The target is the HTH-type transcriptional regulator CymR from a Bacillota bacterium: MKFSTRSEYGLRAMVVLAGIEDATPVSLRQIASLEQISEQYLEQIFMDLKKAELVQSIRGAYGGYLLARDASEISIRQILEVLEGPIFHCECLGKDGEQPSCSFKEEPCIVQVVWRRLQDGMDHILEGMNLRDLQQGKYL

The starting binder is a 116-residue nanobody (VHH): EVKLVESGGGLVQPGGSLRLSCAASGSLFSFFSMGWYRQTPGKQRDLVADITSKGTTNYGDSVKGRFTISRDNTKNTVYLQMNSLKPEDTAVYYCYGRFLFMYSYWGQGTQVTVSS

The site on CymR combines helix residues, including V15, V16, G19, Q30, L34 and E35, with a loop carrying I20, E21, D22, T24 and V26. A stretch near the target's C-terminus, from L134 to L140, completes it. The starting nanobody meets this surface mainly through L28, F31 and F32 in CDR1 and the run from F99 to Y103 in CDR3.

Numbering is sequential along each chain and follows no antibody scheme. Every swap is in the binder, and each candidate is built on and compared with the incumbent, the best design so far. All structures and binding effects described here are predicted by computer, not measured in a lab.

## Candidate 1: S27R

Binder S27, in CDR1, only grazes target Q30. With arginine there, the candidate is expected to be a much weaker binder, and the starting design remains the incumbent. No reliable pose emerges, so there are no new contacts to inspect. A long, positive side chain may be hard to accommodate in place of a small, neutral one.

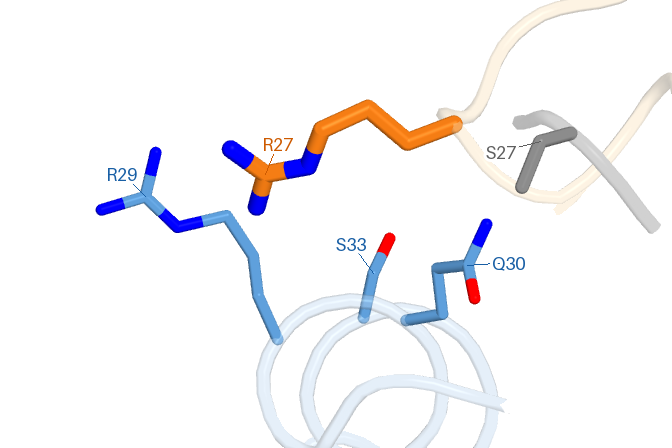
S27R is shown with the old side chain in gray, the new one in orange, and target R29, Q30 and S33 in blue. Each close-up shows one of several predicted models, with close polar atoms joined by dashes; only those that persist from model to model count as bonds in the text.

## Candidate 2: F32T/Y103E

Binder F32 in CDR1 rests on target L34, while Y103 in CDR3 lies against target V16, L34 and E35 and hydrogen-bonds to E35. The expected result is a much weaker binder, and both swaps are dropped. The complex cannot be modelled with confidence. Removing two rings from a hydrophobic patch and putting an acid near target E35 could both hurt, but their effects cannot be separated.

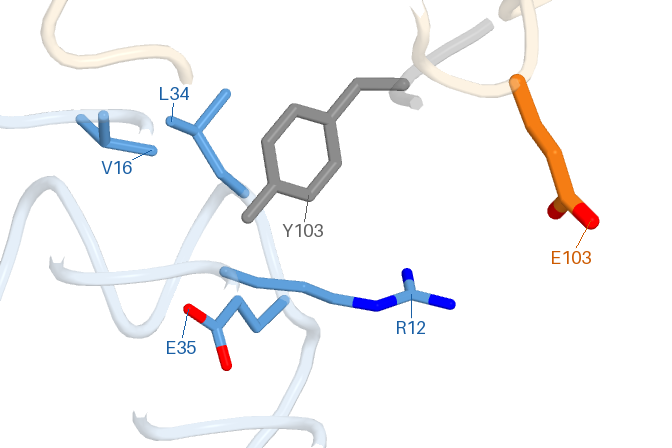
Y103E is laid onto the earlier design's pose, beside target R12, V16, L34 and E35.

## Candidate 3: F99Y

In CDR3, binder F99 sits against target V16 and L34. Tyrosine adds only a hydroxyl, yet this candidate is expected to be a far weaker binder, so F99 stays. The prediction settles on no dependable pose. A plausible inference is that the ring's nonpolar surroundings offer the hydroxyl neither room nor a hydrogen-bond partner.

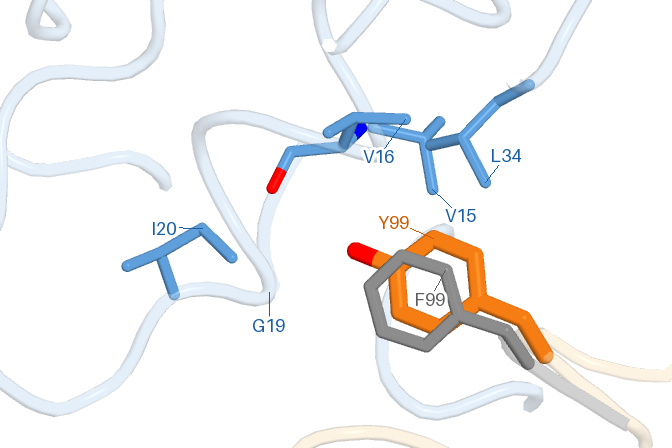
F99Y is overlaid on the earlier design's pose, among target V15, V16, G19, I20 and L34.

## Candidate 4: L100T

Binder L100, the next CDR3 residue, contacts target V15 and V16. The threonine version is expected to be a stronger binder and becomes the incumbent.

T100 keeps only the contact with target V15. Binder F99 now reaches target G19, and framework E1 makes a backbone-to-backbone hydrogen bond with target S33. Meanwhile, target L34 loses its packing with binder L28 and F32 and its hydrogen bond from Y105. The smaller side chain may let the nanobody settle differently, which would explain changes so far from the swap.

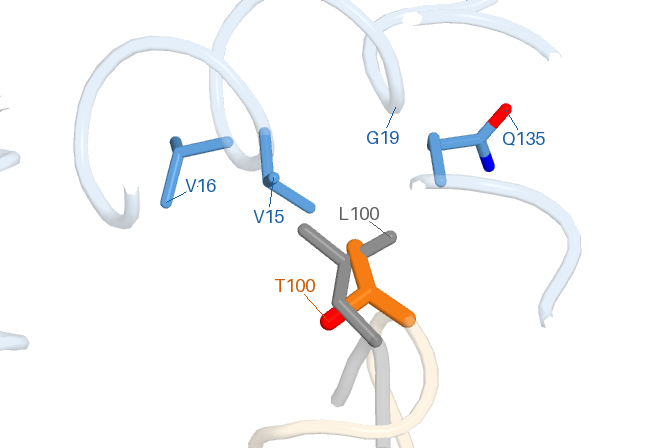
L100T appears with target V15, V16, G19 and Q135.

## Candidate 5: M102F/Y103H

In the incumbent's CDR3, M102 touches target R12 and V15, and Y103 touches target R12, V16 and L34. Together the swaps give what is expected to be a stronger binder, and both are carried forward with L100T.

F102 lies against target L134 and L140, a good chemical match for a phenyl ring. H103 contacts target L34 and E35 and hydrogen-bonds to the latter. Binder T100 picks up target Q135, while binder K54 loses its salt bridge to target E21. Either swap, or both, could account for the gain.

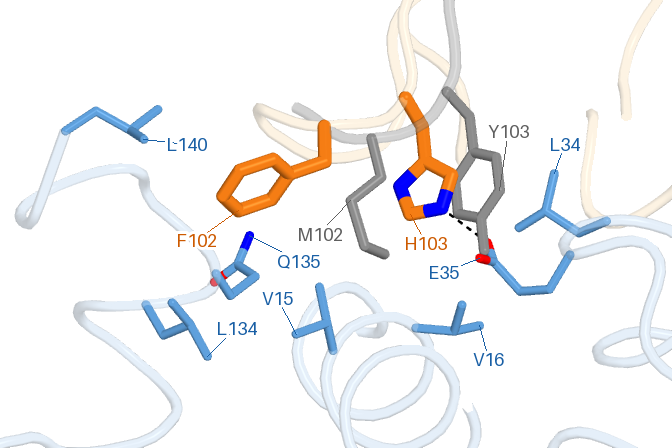
M102F/Y103H is shown with target V15, V16, L34, E35, L134, Q135 and L140.

## Candidate 6: L28F/Y105L

Binder L28 in CDR1 leans on target V26 and Q30, and Y105 in CDR3 just brushes target L34. This pair is expected to make a much weaker binder, leaving the incumbent in place.

F28 adds target V16 and L34 to its contacts, and binder F32 regains L34, while L105 has no lasting contact. However, binder S27 loses the packing and hydrogen bond it now has with target Q30, and binder E1 loses a backbone hydrogen bond with target L34. The larger ring may displace this edge of the interface, though this candidate alone cannot assign the blame.

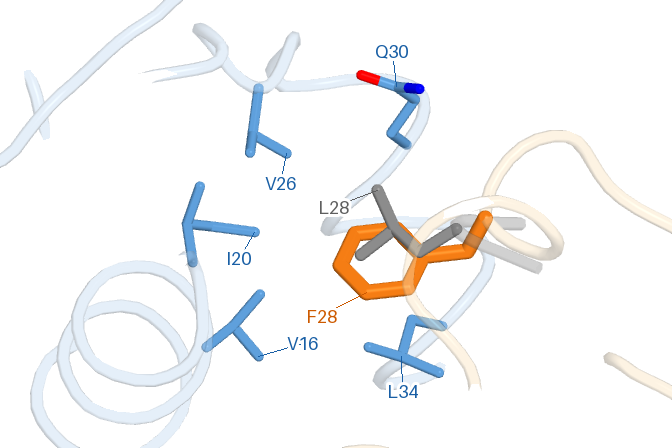
L28F is drawn among target V16, I20, V26, Q30 and L34.

## Candidate 7: K54F

Binder K54, in CDR2, has no consistent target contact in the incumbent. Phenylalanine here is expected to give a weaker binder and is not kept. F54 makes only glancing contact with target E21. Lysine probably suits the neighborhood of this acidic loop better than a greasy ring does, even without a stable salt bridge.

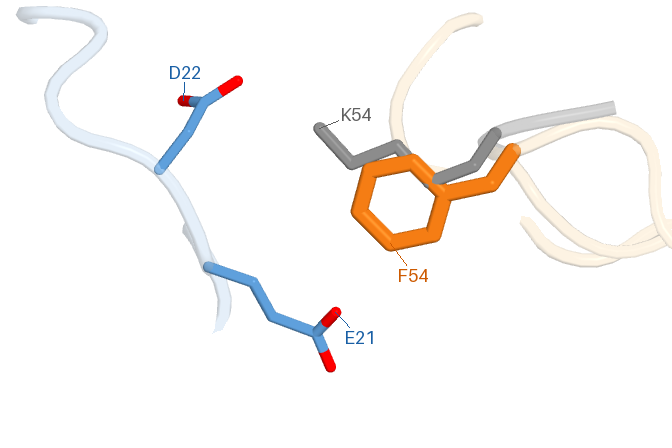
K54F is shown near target E21 and D22.

## Candidate 8: S33N

The binder's own S33, in CDR1, makes no regular contact with CymR. The candidate is expected to be about as strong a binder as the incumbent, which stays. N33 does not engage the target either, consistent with a mild polar swap outside the contact surface.

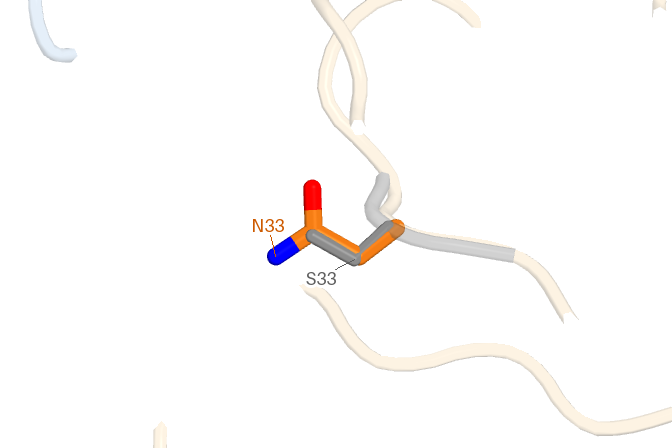
Binder S33N is shown with no target residue close enough to draw.

## Candidate 9: F99N

Binder F99 now nestles against target V16, G19, I20 and L34. A much weaker binder is expected from asparagine, and the swap is discarded. No trustworthy pose is available, but a short polar amide is probably a poor substitute for a ring covering so much nonpolar surface.

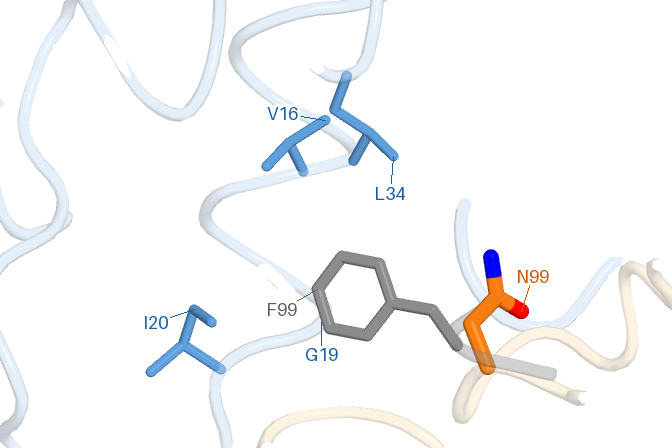
F99N is placed on the earlier design's pose, with target V16, G19, I20 and L34.

## Candidate 10: F99L/T100S

These swaps shrink two CDR3 neighbors: F99, on target V16, G19, I20 and L34, and T100, on target V15 and Q135. The result is expected to be a far weaker binder, and neither is retained.

L99 holds on to target V16 and G19 but gives up I20 and L34, and S100 keeps only target Q135. A new hydrogen bond from the L99 backbone to Q135 does not compensate, nor do new contacts from binder H103 to target V15 and V16. The smaller pair likely fills the hydrophobic patch less well.

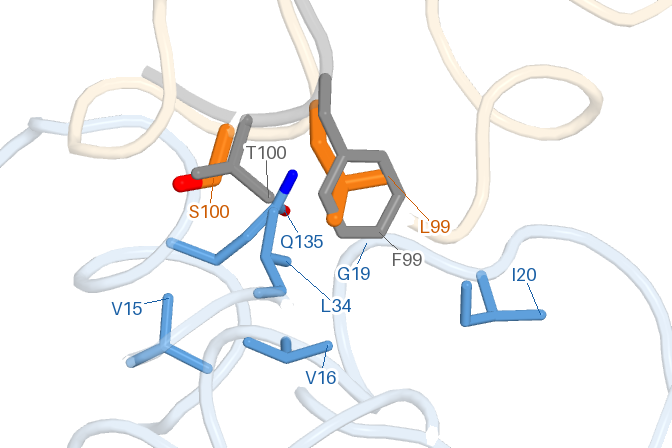
F99L/T100S appears with target V15, V16, G19, I20, L34 and Q135.

## Candidate 11: S27R

This swap returns on an incumbent in which binder S27 packs against target Q30 and hydrogen-bonds to its backbone. Again the candidate is expected to be a much weaker binder, so serine stays.

R27 still touches target Q30, but it lacks the hydrogen bond and brings its positive charge close to target R29. The backbone bond between binder E1 and target L34 also disappears. Charge repulsion and lost hydrogen bonds are the likely costs.

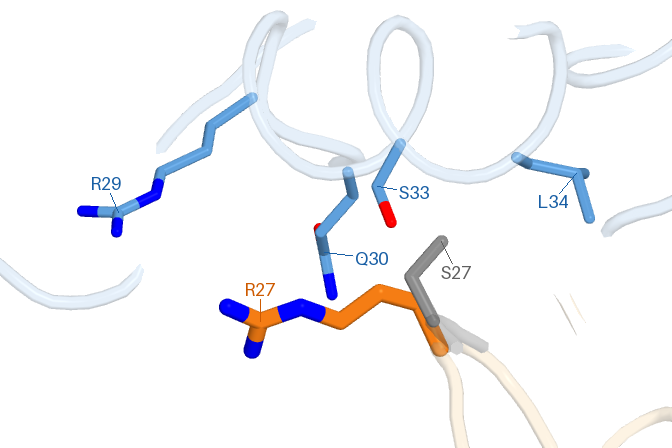
S27R is drawn beside target R29, Q30, S33 and L34.

## Candidate 12: F31R/F102L

Binder F31 in CDR1 covers target I20 and T24, and F102 in CDR3 covers target L134 and L140. With both rings replaced, the design is expected to be a much weaker binder and is set aside.

R31 forms a salt bridge with target D22 and keeps T24, but loses I20. L102 leaves the two target leucines and merely skims V15, while binder F101 gains target Q135. One salt bridge apparently cannot repay the lost hydrophobic packing, though each swap's share is unknown.

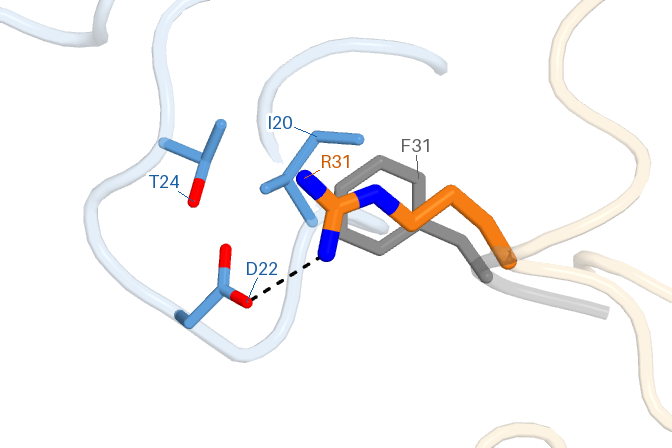
F31R is shown with target I20, D22 and T24.

## Candidate 13: L28F

Binder L28, which touches target V26 and Q30, is now swapped alone. The expectation is a much weaker binder, and leucine is retained.

As in candidate 6, F28 adds target V16 and L34, binder S27 loses its hold on target Q30, and binder E1 loses its backbone bond to target L34. L28F is therefore sufficient for these losses without Y105L. The extra bulk seems to buy packing at the expense of more valuable interactions nearby.

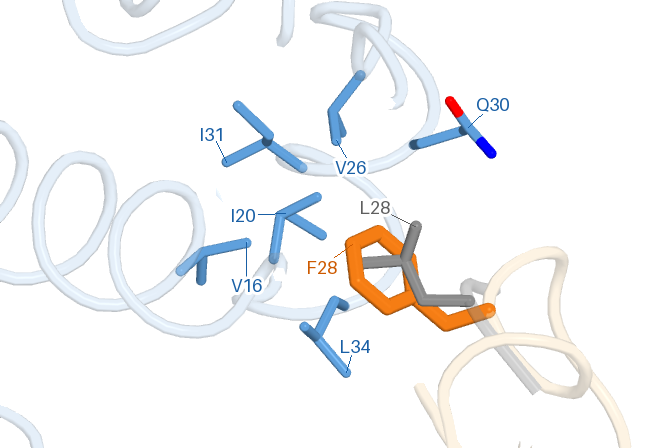
L28F appears among target V16, I20, V26, Q30, I31 and L34.

## Candidate 14: F101K

In CDR3, binder F101 lies along target Q136, G137 and L140. The lysine candidate is expected to be a stronger binder and takes over as the incumbent.

K101 keeps target Q136 and G137 but drops L140, and binder H103 stops packing against target E35 while retaining its hydrogen bond. No new salt bridge appears, so the contacts do not explain the gain. Possibly this position is exposed enough to favor a flexible side chain with a water-loving tip.

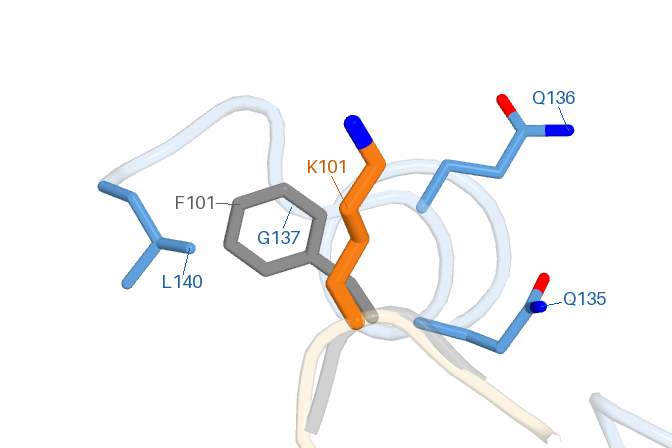
F101K is drawn with target Q135, Q136, G137 and L140.

## Candidate 15: F99L

Here binder F99, still against target V16, G19, I20 and L34, changes while T100 stays. This is expected to be a weaker binder, so the incumbent stands.

L99 only lightly touches those four residues and target Q135. Binder T100 gains target V15, and K101 gains target L140 and a backbone hydrogen bond with Q135, while binder F102 loses Q135. Leucine is hydrophobic but seems to lack the ring's reach. The larger drop in candidate 10 hints that T100S also costs something, although the two backgrounds differ.

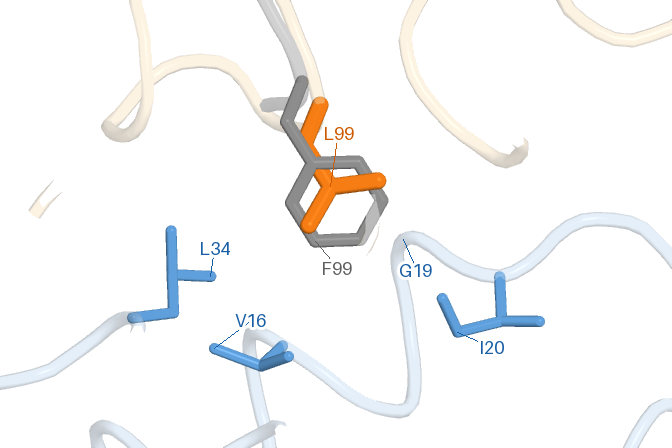
F99L is shown against target V16, G19, I20 and L34.

## Candidate 16: S33N

Binder S33 still has no stable target contact when this swap is repeated with K101 present. Neither a clearly stronger nor a clearly weaker binder is expected, and the incumbent is unchanged. N33 stays out of the interface, and binder H103 regains its packing against target E35 without evident benefit.

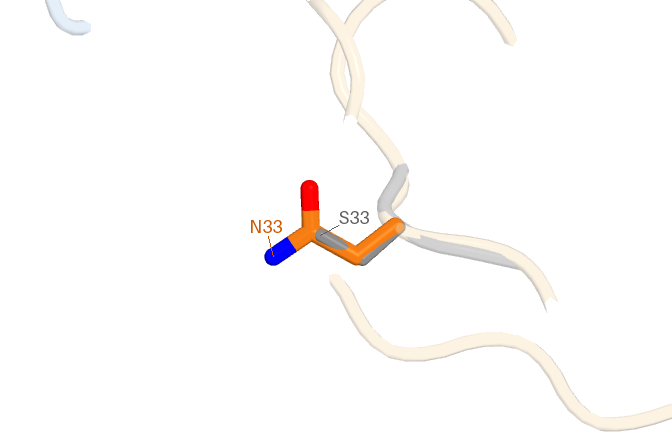
Binder S33N appears with no target residue near enough to include.

## Candidate 17: Y105E

Binder Y105, in CDR3, has only marginal contact with target L34. With glutamate, the design is expected to be a weaker binder, and tyrosine stays. E105 finds no steady partner, while binder F32 regains target L34. These contacts explain little, though the tyrosine might help support the loop's shape.

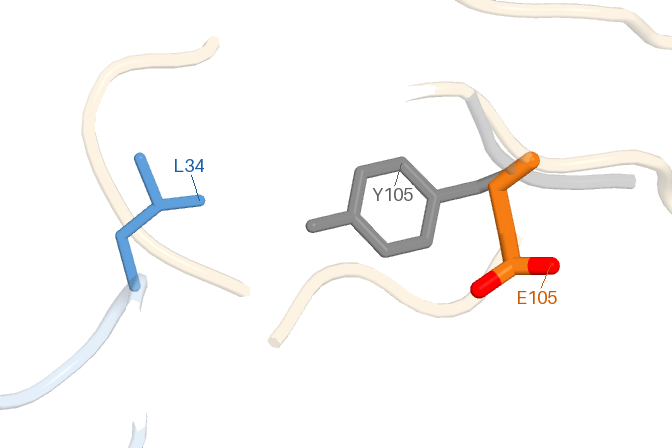
Y105E is shown beside target L34.

## The resulting design and what CymR favors

The best design overall is candidate 14, carrying L100T/F101K/M102F/Y103H. It is expected to be a much stronger binder than the starting nanobody, and its interface is predicted with confidence.

Its sequence is: EVKLVESGGGLVQPGGSLRLSCAASGSLFSFFSMGWYRQTPGKQRDLVADITSKGTTNYGDSVKGRFTISRDNTKNTVYLQMNSLKPEDTAVYYCYGRFTKFHSYWGQGTQVTVSS

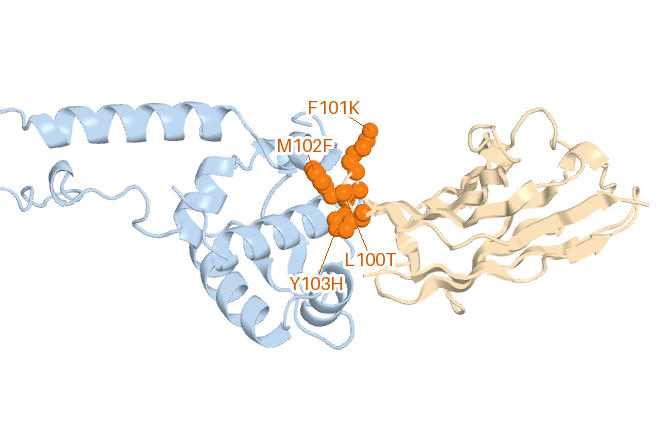
The whole final complex shows the target in pale blue and the binder in pale orange, with side chains that differ from the start as orange spheres.

The predictions favor an interface built around phenylalanine at binder position 99, spanning target V16, G19, I20 and L34. Tyrosine, asparagine and leucine all fare worse there. Beside it, they prefer a compact threonine at 100 and lysine at 101 to the original hydrophobic residues. Binder F102 and H103 are favored as a pair, the first lying on target L134, Q135 and L140 and the second touching target L34 and hydrogen-bonding to E35.

In CDR1, the favored arrangement has a small serine at 27 and a leucine at 28 against target Q30, with binder E1 hydrogen-bonded to the backbone of target S33 and L34. Binder F31 covers target I20 and T24, though its importance is never tested alone. Binder position 33 accepts serine or asparagine about equally.

The predictions argue against arginine at binder position 27 near target R29, a bulky ring at 28, phenylalanine at 54 by the acidic loop, and glutamate at 105. Extra contacts do not reliably help on this surface, so the modelled designs do best when each side chain fits its spot without disturbing the packing of F99 or the hydrogen bonds at the edge of the site.